Designing an antibody Fv against an EthD domain-containing protein from Marchantia polymorpha

Target sequence: MVRRRVVLKLTGFVKRKEGMSFEEFDHHWTNNHGPLLASLPIFKEKLIKYSQIHVRQTDMNSSLSKGLPMMMGYDGIMEAYAEKMEDFVALFESEEYKSLVIPDEERFVDRSQFKMFIGYEEIHWDRDDDKSFSS

Starting Fv, numbered sequentially along each chain: VH: EVQLQQSGPELEKPGASVKISCKASGYTSTNYYFNWVKQSNGKSLEWIGNIDPASGKTSYNQKFKGRATLTVDKSSSTAYMQLKSLTSEDSAVYYCARDHVVDDSKYYWGQGTTLTVSS VL: DIQMTQSPASLSASVGETVTITCRASKNIVFFLAWYQQKQGKSPQLLVYNAKNLVEGVPSRFSGSGSGTQFSLKINSLQPEDFGSYYCQHYTPYLRTFGGGTKLEIK

Predicted starting complex, target first:
Amino acid sequence: MVRRRVVLKLTGFVKRKEGMSFEEFDHHWTNNHGPLLASLPIFKEKLIKYSQIHVRQTDMNSSLSKGLPMMMGYDGIMEAYAEKMEDFVALFESEEYKSLVIPDEERFVDRSQFKMFIGYEEIHWDRDDDKSFSS
Amino acid sequence: EVQLQQSGPELEKPGASVKISCKASGYTSTNYYFNWVKQSNGKSLEWIGNIDPASGKTSYNQKFKGRATLTVDKSSSTAYMQLKSLTSEDSAVYYCARDHVVDDSKYYWGQGTTLTVSS
Amino acid sequence: DIQMTQSPASLSASVGETVTITCRASKNIVFFLAWYQQKQGKSPQLLVYNAKNLVEGVPSRFSGSGSGTQFSLKINSLQPEDFGSYYCQHYTPYLRTFGGGTKLEIK
């Protein structure tokens, strides 16, 4: 049975600031930016979940990935879940986002190349959903 | 090692303009902002603004917006601050400073440039 | 705009004493606060970043604390070389705001 989440998922494509190494980008995103967001009550209030996908250079350059249509030019993906579009809008219009989050993003992200889309997630198969038989 | 060398002392008349330079050596990265800071009477520190040498983007303290202009020459790693319509209240020591875009422990100051504005 | 209120404006203390300088932000700045020391005739020098992290080489008798809107710099067992001026600063890529400074005089 296909499951569709009753909540919205925002997927954002992140490119690092020009002249920045991937290591510098990766370190700041994990150790500074993520914790900054987690420290802001409005992010916990409006978002059900937030996660980061960090590019793994070994996998992108692997002989196993050769010939695959790899999407180049982005250094990571952020994902966020909210109940409704109004929650994303309220978050992006908040003083905390404007005065604390955007300035931190300008340190390590090329915001002019950030792309996002919003939709519903349909789960066609999930191995972890079959936990009803454990005893 | 990062070193910042500023241009020498300036003596100007009210109403004139001045341009102070700050040359960075010991690195070539665009991962540092150039900041400009005014110190009046050896006490008050006021941030004037900064420039991101990677993009050329500037930010200004509202007090100086319209009077201060920040530029950078990436090929020589040299930043400039131009201040126009000088008054005696602009007499101060002006510092350039560089801070790393993501490593907050890396912050370097120039030696300062003394500006005297007198009639 | 962010206002930084630093106190006291001046402070006299004897060698060996412990002193505390405070800084209050007009808005929540989380931990984006630095402390600087400036000795007479010299450029400011960074002591503390991210409210509580000491720069390499700064003596351990210095400590920073606080978050949100209230911050402190503490100097334990004051030494003669600690005299000078101290400044807090809130920082972002768009704005840097200094506190009014504290002149520390050693008796």
């Amino acid at each position: 049975m296909v499951r569709r989440r009753v909540v919205l998922k925002l997927t954002g494509f992140v490119k690092r600031k020009e002249g920045m190494s991937f290591e510098e980008f990766d370190h700041h995103w994990t150790n500074n930016h993520g914790p900054l967001l987690a420290s802001l009550p409005i992010f916990k209030e409006k978002l059900i979940k937030y996660s980061q996908i960090h590019v793994r250079q070994t996998d992108m350059n692997s002989s196993l990935s050769k010939g695959l249509p790899m999407m180049m030019g982005y250094d990571g993906i952020m994902e966020a879940y909210a109940e409704k579009m109004e929650d994303f809008v309220a978050l992006f219009e908040s003083e905390e986002y404007k005065s604390l989050v955007i300035p931190d993003e300008e340190r390590f992200v090329d915001r002019s190349q950030f792309k996002m889309f919003i939709g519903y997630e349909e789960i066609h198969w999930d191995r972890d959903d079959d936990k009803s038989f454990s005893s | 090692e990062v070193q910042l060398q500023q241009s020498g002392p300036e003596l100007e008349k009210p109403g004139a303009s001045v341009k102070i330079s700050c040359k960075a050596s010991g690195y070539t990265s665009t991962n540092y902002y150039f900041n400009w800071v005014k110190q009046s009477n050896g006490k008050s520190l006021e941030w004037i603004g900064n420039i991101d040498p990677a993009s050329g983007k500037t930010s200004y303290n509202q007090k100086f917006k319209g009077r201060a202009t920040l530029t950078v020459d990436k090929s020589s790693s040299t930043a400039y601050m131009q201040l126009k319509s000088l008054t005696s209240e602009d007499s101060a020591v002006y510092y350039c400073a560089r801070d790393h875009v993501v490593d907050d422990s890396k912050y370097y100051w120039g030696q300062g440039t003394t500006l005297t504005v007198s009639s | 705009d962010i206002q930084m209120t630093q106190s006291p404006a001046s402070l006299s203390a004897s060698v060996g004493e412990t002193v505390t300088i405070t800084c209050r932000a007009s808005k929540n700045i989380v931990f984006f606060l630095a402390w600087y020391q400036q000795k007479q005739g010299k450029s400011p020098q960074l002591l503390v970043y991210n409210a509580k992290n000491l720069v390499e080489g700064v003596p351990s008798r210095f400590s920073g604390s606080g978050s949100g809107t209230q911050f402190s710099l503490k100097i334990n067992s004051l030494q003669p070389e600690d005299f000078g001026s101290y400044y807090c600063q809130h920082y972002t890529p768009y704005l840097r705001t200094f506190g009014g400074g504290t002149k520390l005089e050693i008796k």

Every structure here is modeled, and every binding outcome is a prediction from those models, not a measurement.

1. The predicted binding call for light-chain p.Pro93Gly is a large gain. Proline in CDR-L3 rests against target Pro103 and Arg107, whereas glycine only grazes Ser99 and Pro103. Elsewhere, heavy-chain Asp104 and light-chain Phe31 both reach target Asn32. Removing the rigid ring may let the Fv settle more closely. This candidate becomes the incumbent.

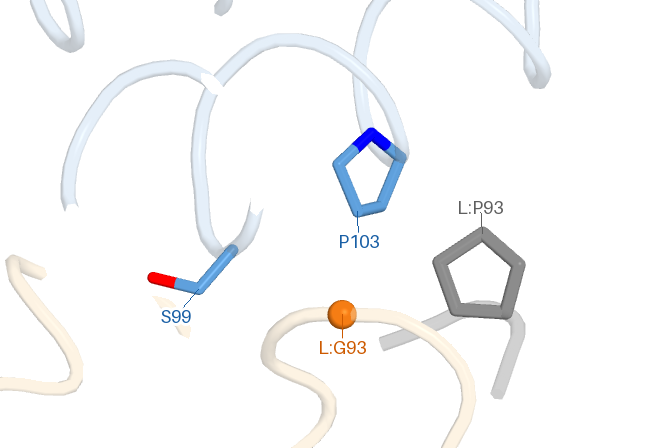
Light-chain p.Pro93Gly near target Ser99 and Pro103, with the old binder overlaid on the new pose, the old side chain gray, the new residue orange and target residues blue. In every panel, a dashed line is a polar contact in that particular model; the text follows the consensus of the predictions, so the two can differ.

2. Following heavy-chain p.Asp99Glu, the target is expected to be bound about as well as by the incumbent. Neither acid makes a lasting target contact from this CDR-H3 position, so the extra length seems to buy nothing. The incumbent stays.

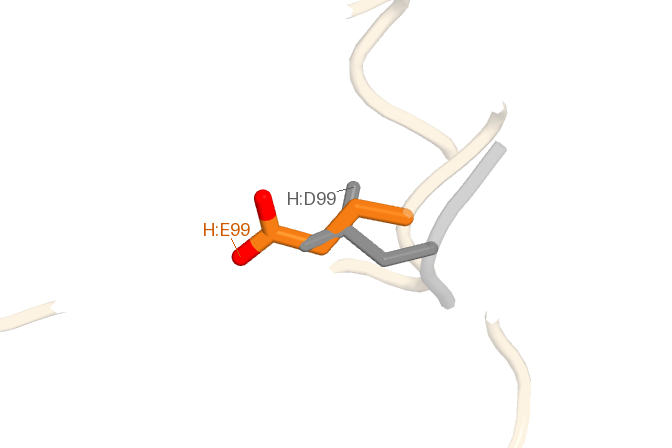
Heavy-chain p.Asp99Glu, with no target residue close enough to draw.

3. If heavy-chain p.Lys57Tyr is tested, it should come out far behind the incumbent, by prediction. The CDR-H2 lysine forms a salt bridge with target Glu106, while uncharged tyrosine finds no stable partner. That charge pair looks like an important anchor, and we keep lysine.

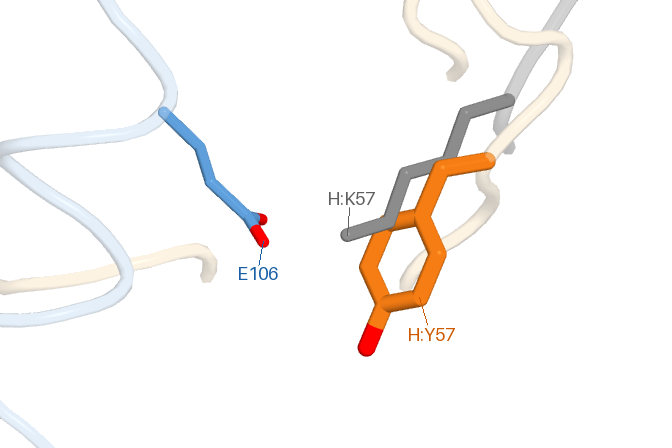
Heavy-chain p.Lys57Tyr with target Glu106.

4. Computationally, the binder carrying light-chain p.Gly93Phe binds unfavorably compared with the incumbent. Phenylalanine lies against target Ser99 and Leu100, making more contact than glycine does. Yet glycine beats both this ring and proline, which suggests that the loop needs room or backbone freedom here. Glycine stays.

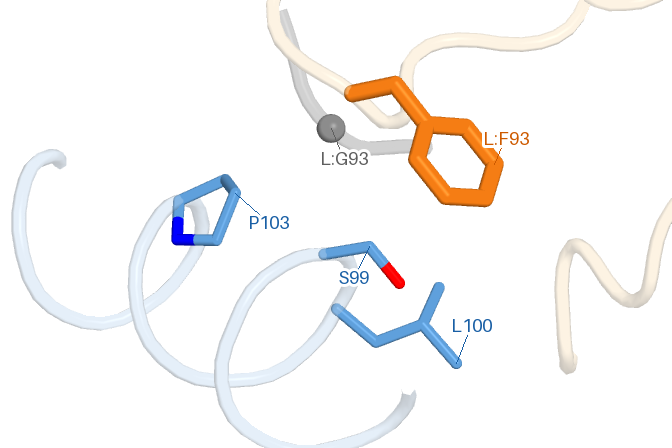
Light-chain p.Gly93Phe with target Ser99, Leu100 and Pro103.

5. In the variant combining heavy-chain p.Ala54Gly, p.Asp99Glu and p.Val101Leu, the modeled interaction is strengthened. Position 54 in CDR-H2 has no persistent contact before or after. In CDR-H3, Leu101 keeps valine's backbone hydrogen bond to target Arg107 and adds packing against Lys17 and Arg107, whose long aliphatic stems can suit a leucine. Glu99 now forms a salt bridge with Arg107, which it does not do as a lone mutation.

The surroundings shift too. Heavy-chain Tyr33 packs against Arg107, and light-chain Arg96 brings a like charge near it. Heavy-chain Asp104 loses its bridge to that arginine, and heavy-chain Val102 lets go of both it and target Phe108. We cannot credit any one mutation, and all three enter the incumbent.

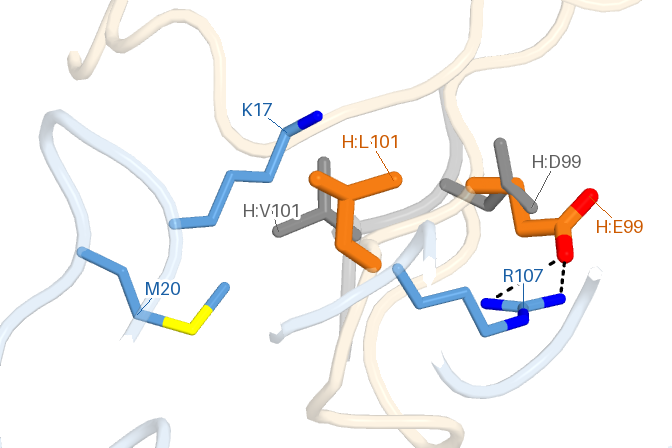
Heavy-chain p.Val101Leu and p.Asp99Glu with target Lys17, Met20 and Arg107.

6. The computed call for heavy-chain p.Glu99Gly with light-chain p.Asn28Tyr and p.Gly93Ile is a loss. In CDR-L1, Tyr28 replaces glancing contacts with a hydrogen bond to the target Ser39 backbone and packing on Leu40 and Pro41. Ile93 presses against target Pro103, Glu106 and Arg107. However, the Glu99 bridge to Arg107 disappears, as does packing there by heavy-chain Tyr33 and Leu101, although heavy-chain Val102 and Asp104 regain their contacts. The missing acid and the bulk at 93 are both plausible causes, but we cannot separate them. None of the three is kept.

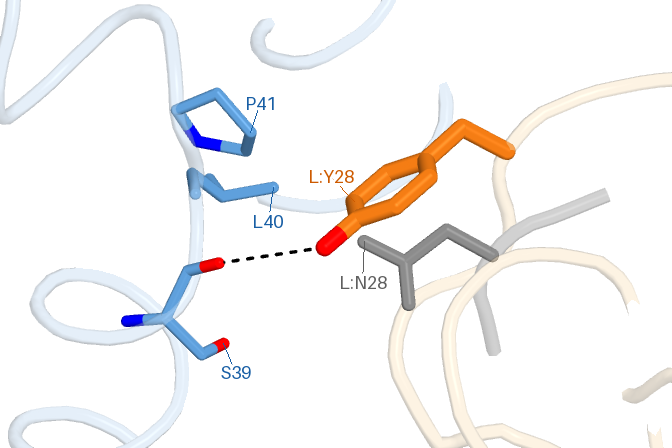
Light-chain p.Asn28Tyr with target Ser39, Leu40 and Pro41.

7. With heavy-chain p.Ser55Asn, the target is predicted to be bound about as well as by the incumbent. Serine in CDR-H2 has no regular partner, and asparagine merely brushes target Lys17, apparently too lightly to matter. We keep serine.

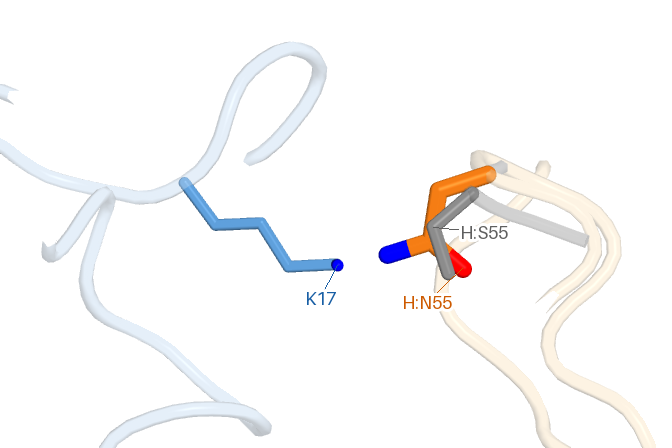
Heavy-chain p.Ser55Asn with target Lys17.

8. A candidate with light-chain p.Asn28Leu, p.Phe31Arg and p.Arg96His is expected to come out level with the incumbent. Position 28 remains marginal. Position 31 trades aromatic packing on target Asn32 and Pro35 for a hydrogen bond to the target Asn31 backbone. His96 removes the like-charge pairing with target Arg107 but scarcely reaches it, and light-chain Val30 gains contact with target Ser39. These changes may cancel or may each be minor. The incumbent stands.

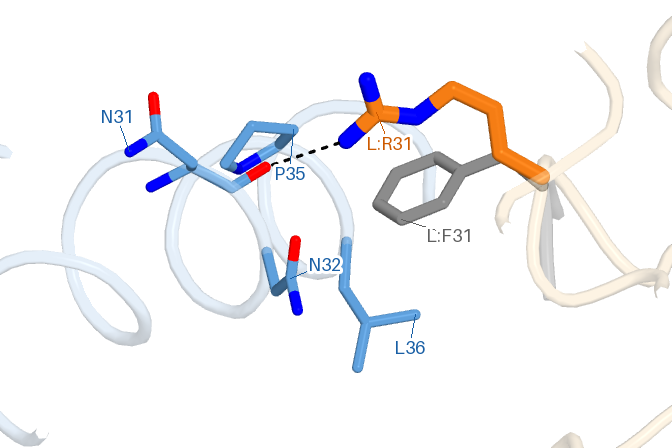
Light-chain p.Phe31Arg with target Asn31, Asn32, Pro35 and Leu36.

9. In the model, the binder carrying heavy-chain p.Asp52Pro compares unfavorably with the incumbent. Aspartate pairs with target Lys17, and proline makes no lasting contact. The heavy chain also loses the Lys57 bridge to target Glu106 and the Glu99 and Tyr33 contacts with target Arg107, though its Asp104 bridges to that arginine again. Proline may therefore disturb CDR-H2 and its neighbors as well as remove a charge. Aspartate stays.

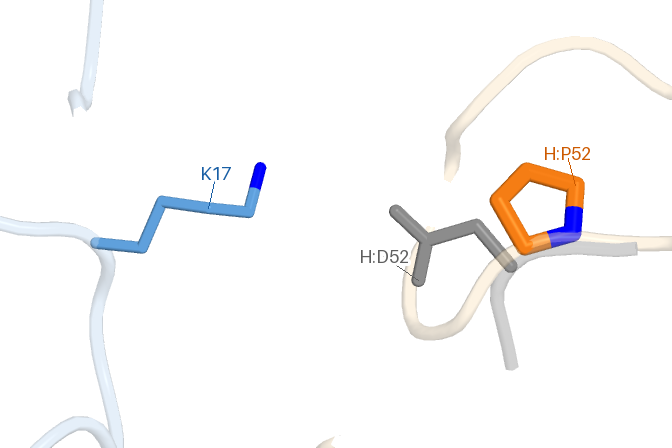
Heavy-chain p.Asp52Pro with target Lys17.

10. In the heavy-chain p.Asp104Phe variant, the predicted interaction is strengthened. The CDR-H3 aspartate offers a hydrogen bond to target Asn32, whereas phenylalanine packs against His28, Asn32 and Arg107. These flat polar groups can make good partners for an aromatic face, and heavy-chain Glu99 already supplies an acid for the arginine. Light-chain Asn50 now hydrogen-bonds to Asn32, heavy-chain Val102 returns to Arg107, and light-chain Val30 meets target Ser39. This is our new incumbent.

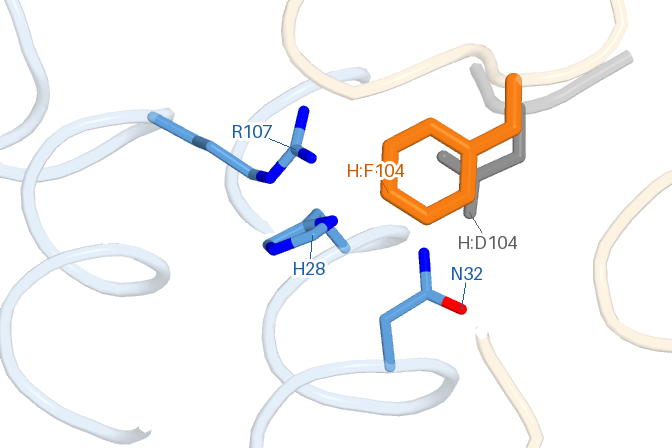
Heavy-chain p.Asp104Phe with target His28, Asn32 and Arg107.

11. The modeled call for heavy-chain p.Phe104Pro is a loss. Proline only skims target Asn32, giving up the packing against His28 and Arg107, and the contacts just gained by heavy-chain Val102 and light-chain Val30 also go. The site seems to reward a broad side chain that spans all three target residues. Phenylalanine stays.

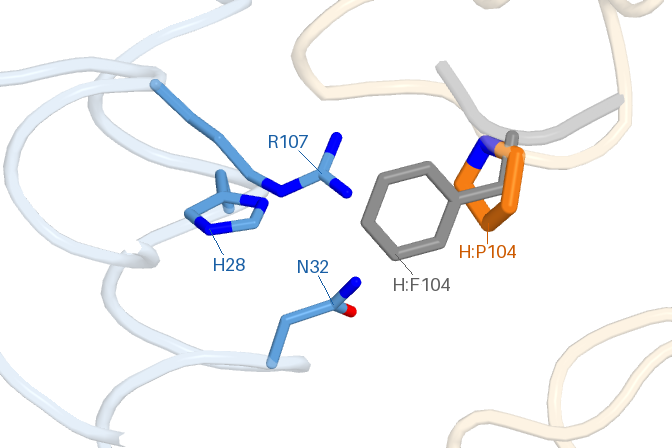
Heavy-chain p.Phe104Pro with target His28, Asn32 and Arg107.

12. Following heavy-chain p.Leu101Arg, the target is expected to be bound roughly as well as by the incumbent. Arginine preserves the packing on target Lys17 and Arg107 and the backbone hydrogen bond, and adds bonds to the Glu106 and Arg107 backbones. Light-chain Tyr91 also bonds to Arg107. But the packing on target Met20 goes, a positive charge now sits beside Lys17, and heavy-chain Asp52 loses its bridge to that lysine. Gains and costs appear to balance, so leucine remains.

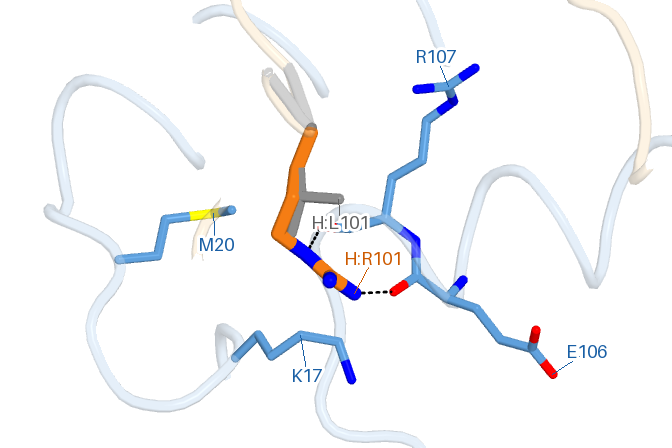
Heavy-chain p.Leu101Arg with target Lys17, Met20, Glu106 and Arg107.

13. If light-chain p.Tyr94Trp is tested, the prediction is that it comes out level with the incumbent. Both CDR-L3 aromatics cover target Pro103 and Glu106. Tryptophan also reaches Ile102, and swaps tyrosine's hydrogen bond to Glu106 for one to the Lys98 backbone. Either ring seems to serve, and we keep tyrosine.

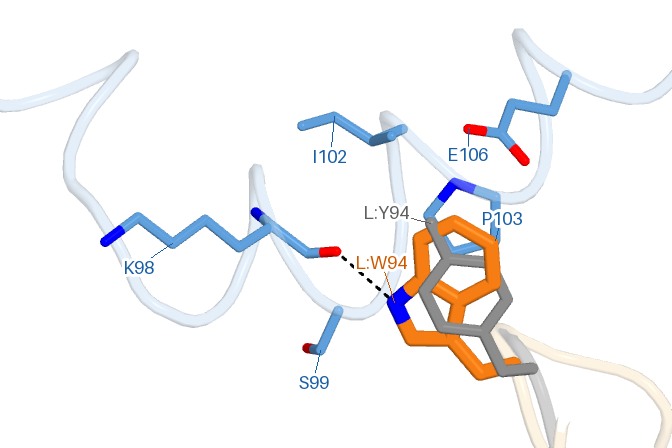
Light-chain p.Tyr94Trp with target Lys98, Ser99, Ile102, Pro103 and Glu106.

14. Computationally, the binder carrying light-chain p.Phe32Arg binds comparably to the incumbent. Phenylalanine in CDR-L1 covers target Leu36. Arginine instead forms a salt bridge with target Asp104 and a hydrogen bond to the Asn32 backbone, while light-chain Phe31 takes over Leu36. The new charge also lies near target Arg107, which may offset those bonds. The mutation is not kept.

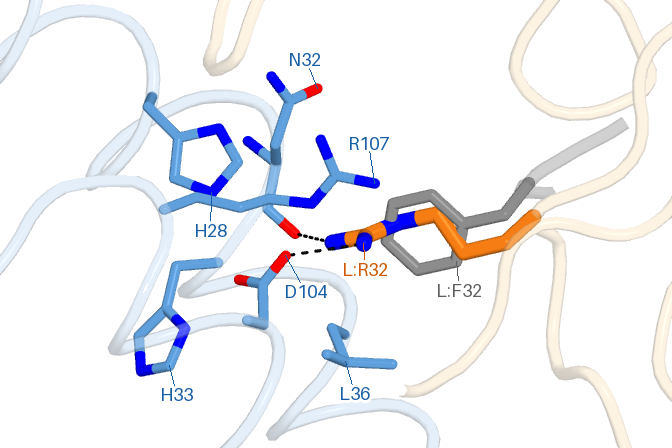
Light-chain p.Phe32Arg with target His28, Asn32, His33, Leu36, Asp104 and Arg107.

The best design overall is candidate 10, which has a confidently modeled interface and is predicted to bind far better than the starting Fv. It carries light-chain p.Pro93Gly and heavy-chain p.Ala54Gly, p.Asp99Glu, p.Val101Leu and p.Asp104Phe.

Final sequence: VH: EVQLQQSGPELEKPGASVKISCKASGYTSTNYYFNWVKQSNGKSLEWIGNIDPGSGKTSYNQKFKGRATLTVDKSSSTAYMQLKSLTSEDSAVYYCAREHLVDFSKYYWGQGTTLTVSS VL: DIQMTQSPASLSASVGETVTITCRASKNIVFFLAWYQQKQGKSPQLLVYNAKNLVEGVPSRFSGSGSGTQFSLKINSLQPEDFGSYYCQHYTGYLRTFGGGTKLEIK

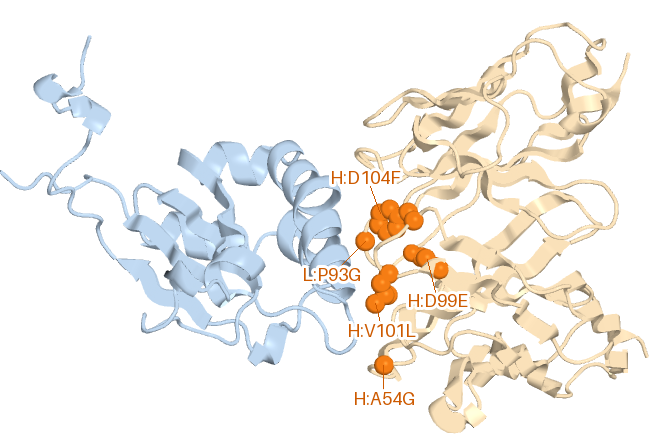
The final complex, with the target pale blue, the binder pale orange and side chains that differ from the start as orange spheres.

So what does this target want? The predictions favor a heavy chain that surrounds target Arg107, with an aromatic at 104 that also covers target His28 and Asn32, and a long side chain at 101. Tyr33, Val102 and the acid Glu99 complete that cluster, although Glu99 brings no gain alone. They also favor complementary charges in CDR-H2, especially Lys57 against target Glu106, along with Asp52 against target Lys17.

On the light chain, the predictions favor glycine at 93 and accept tyrosine or tryptophan at 94, over target Pro103 and Glu106. Light-chain Phe31 and Phe32 cover the target helix from Asn32 to Leu36, and the arginine replacements tried there bring no net gain. The things to avoid are bulk or rigidity at light-chain 93, proline at heavy-chain 52 or 104, and giving up the positive charge at heavy-chain 57.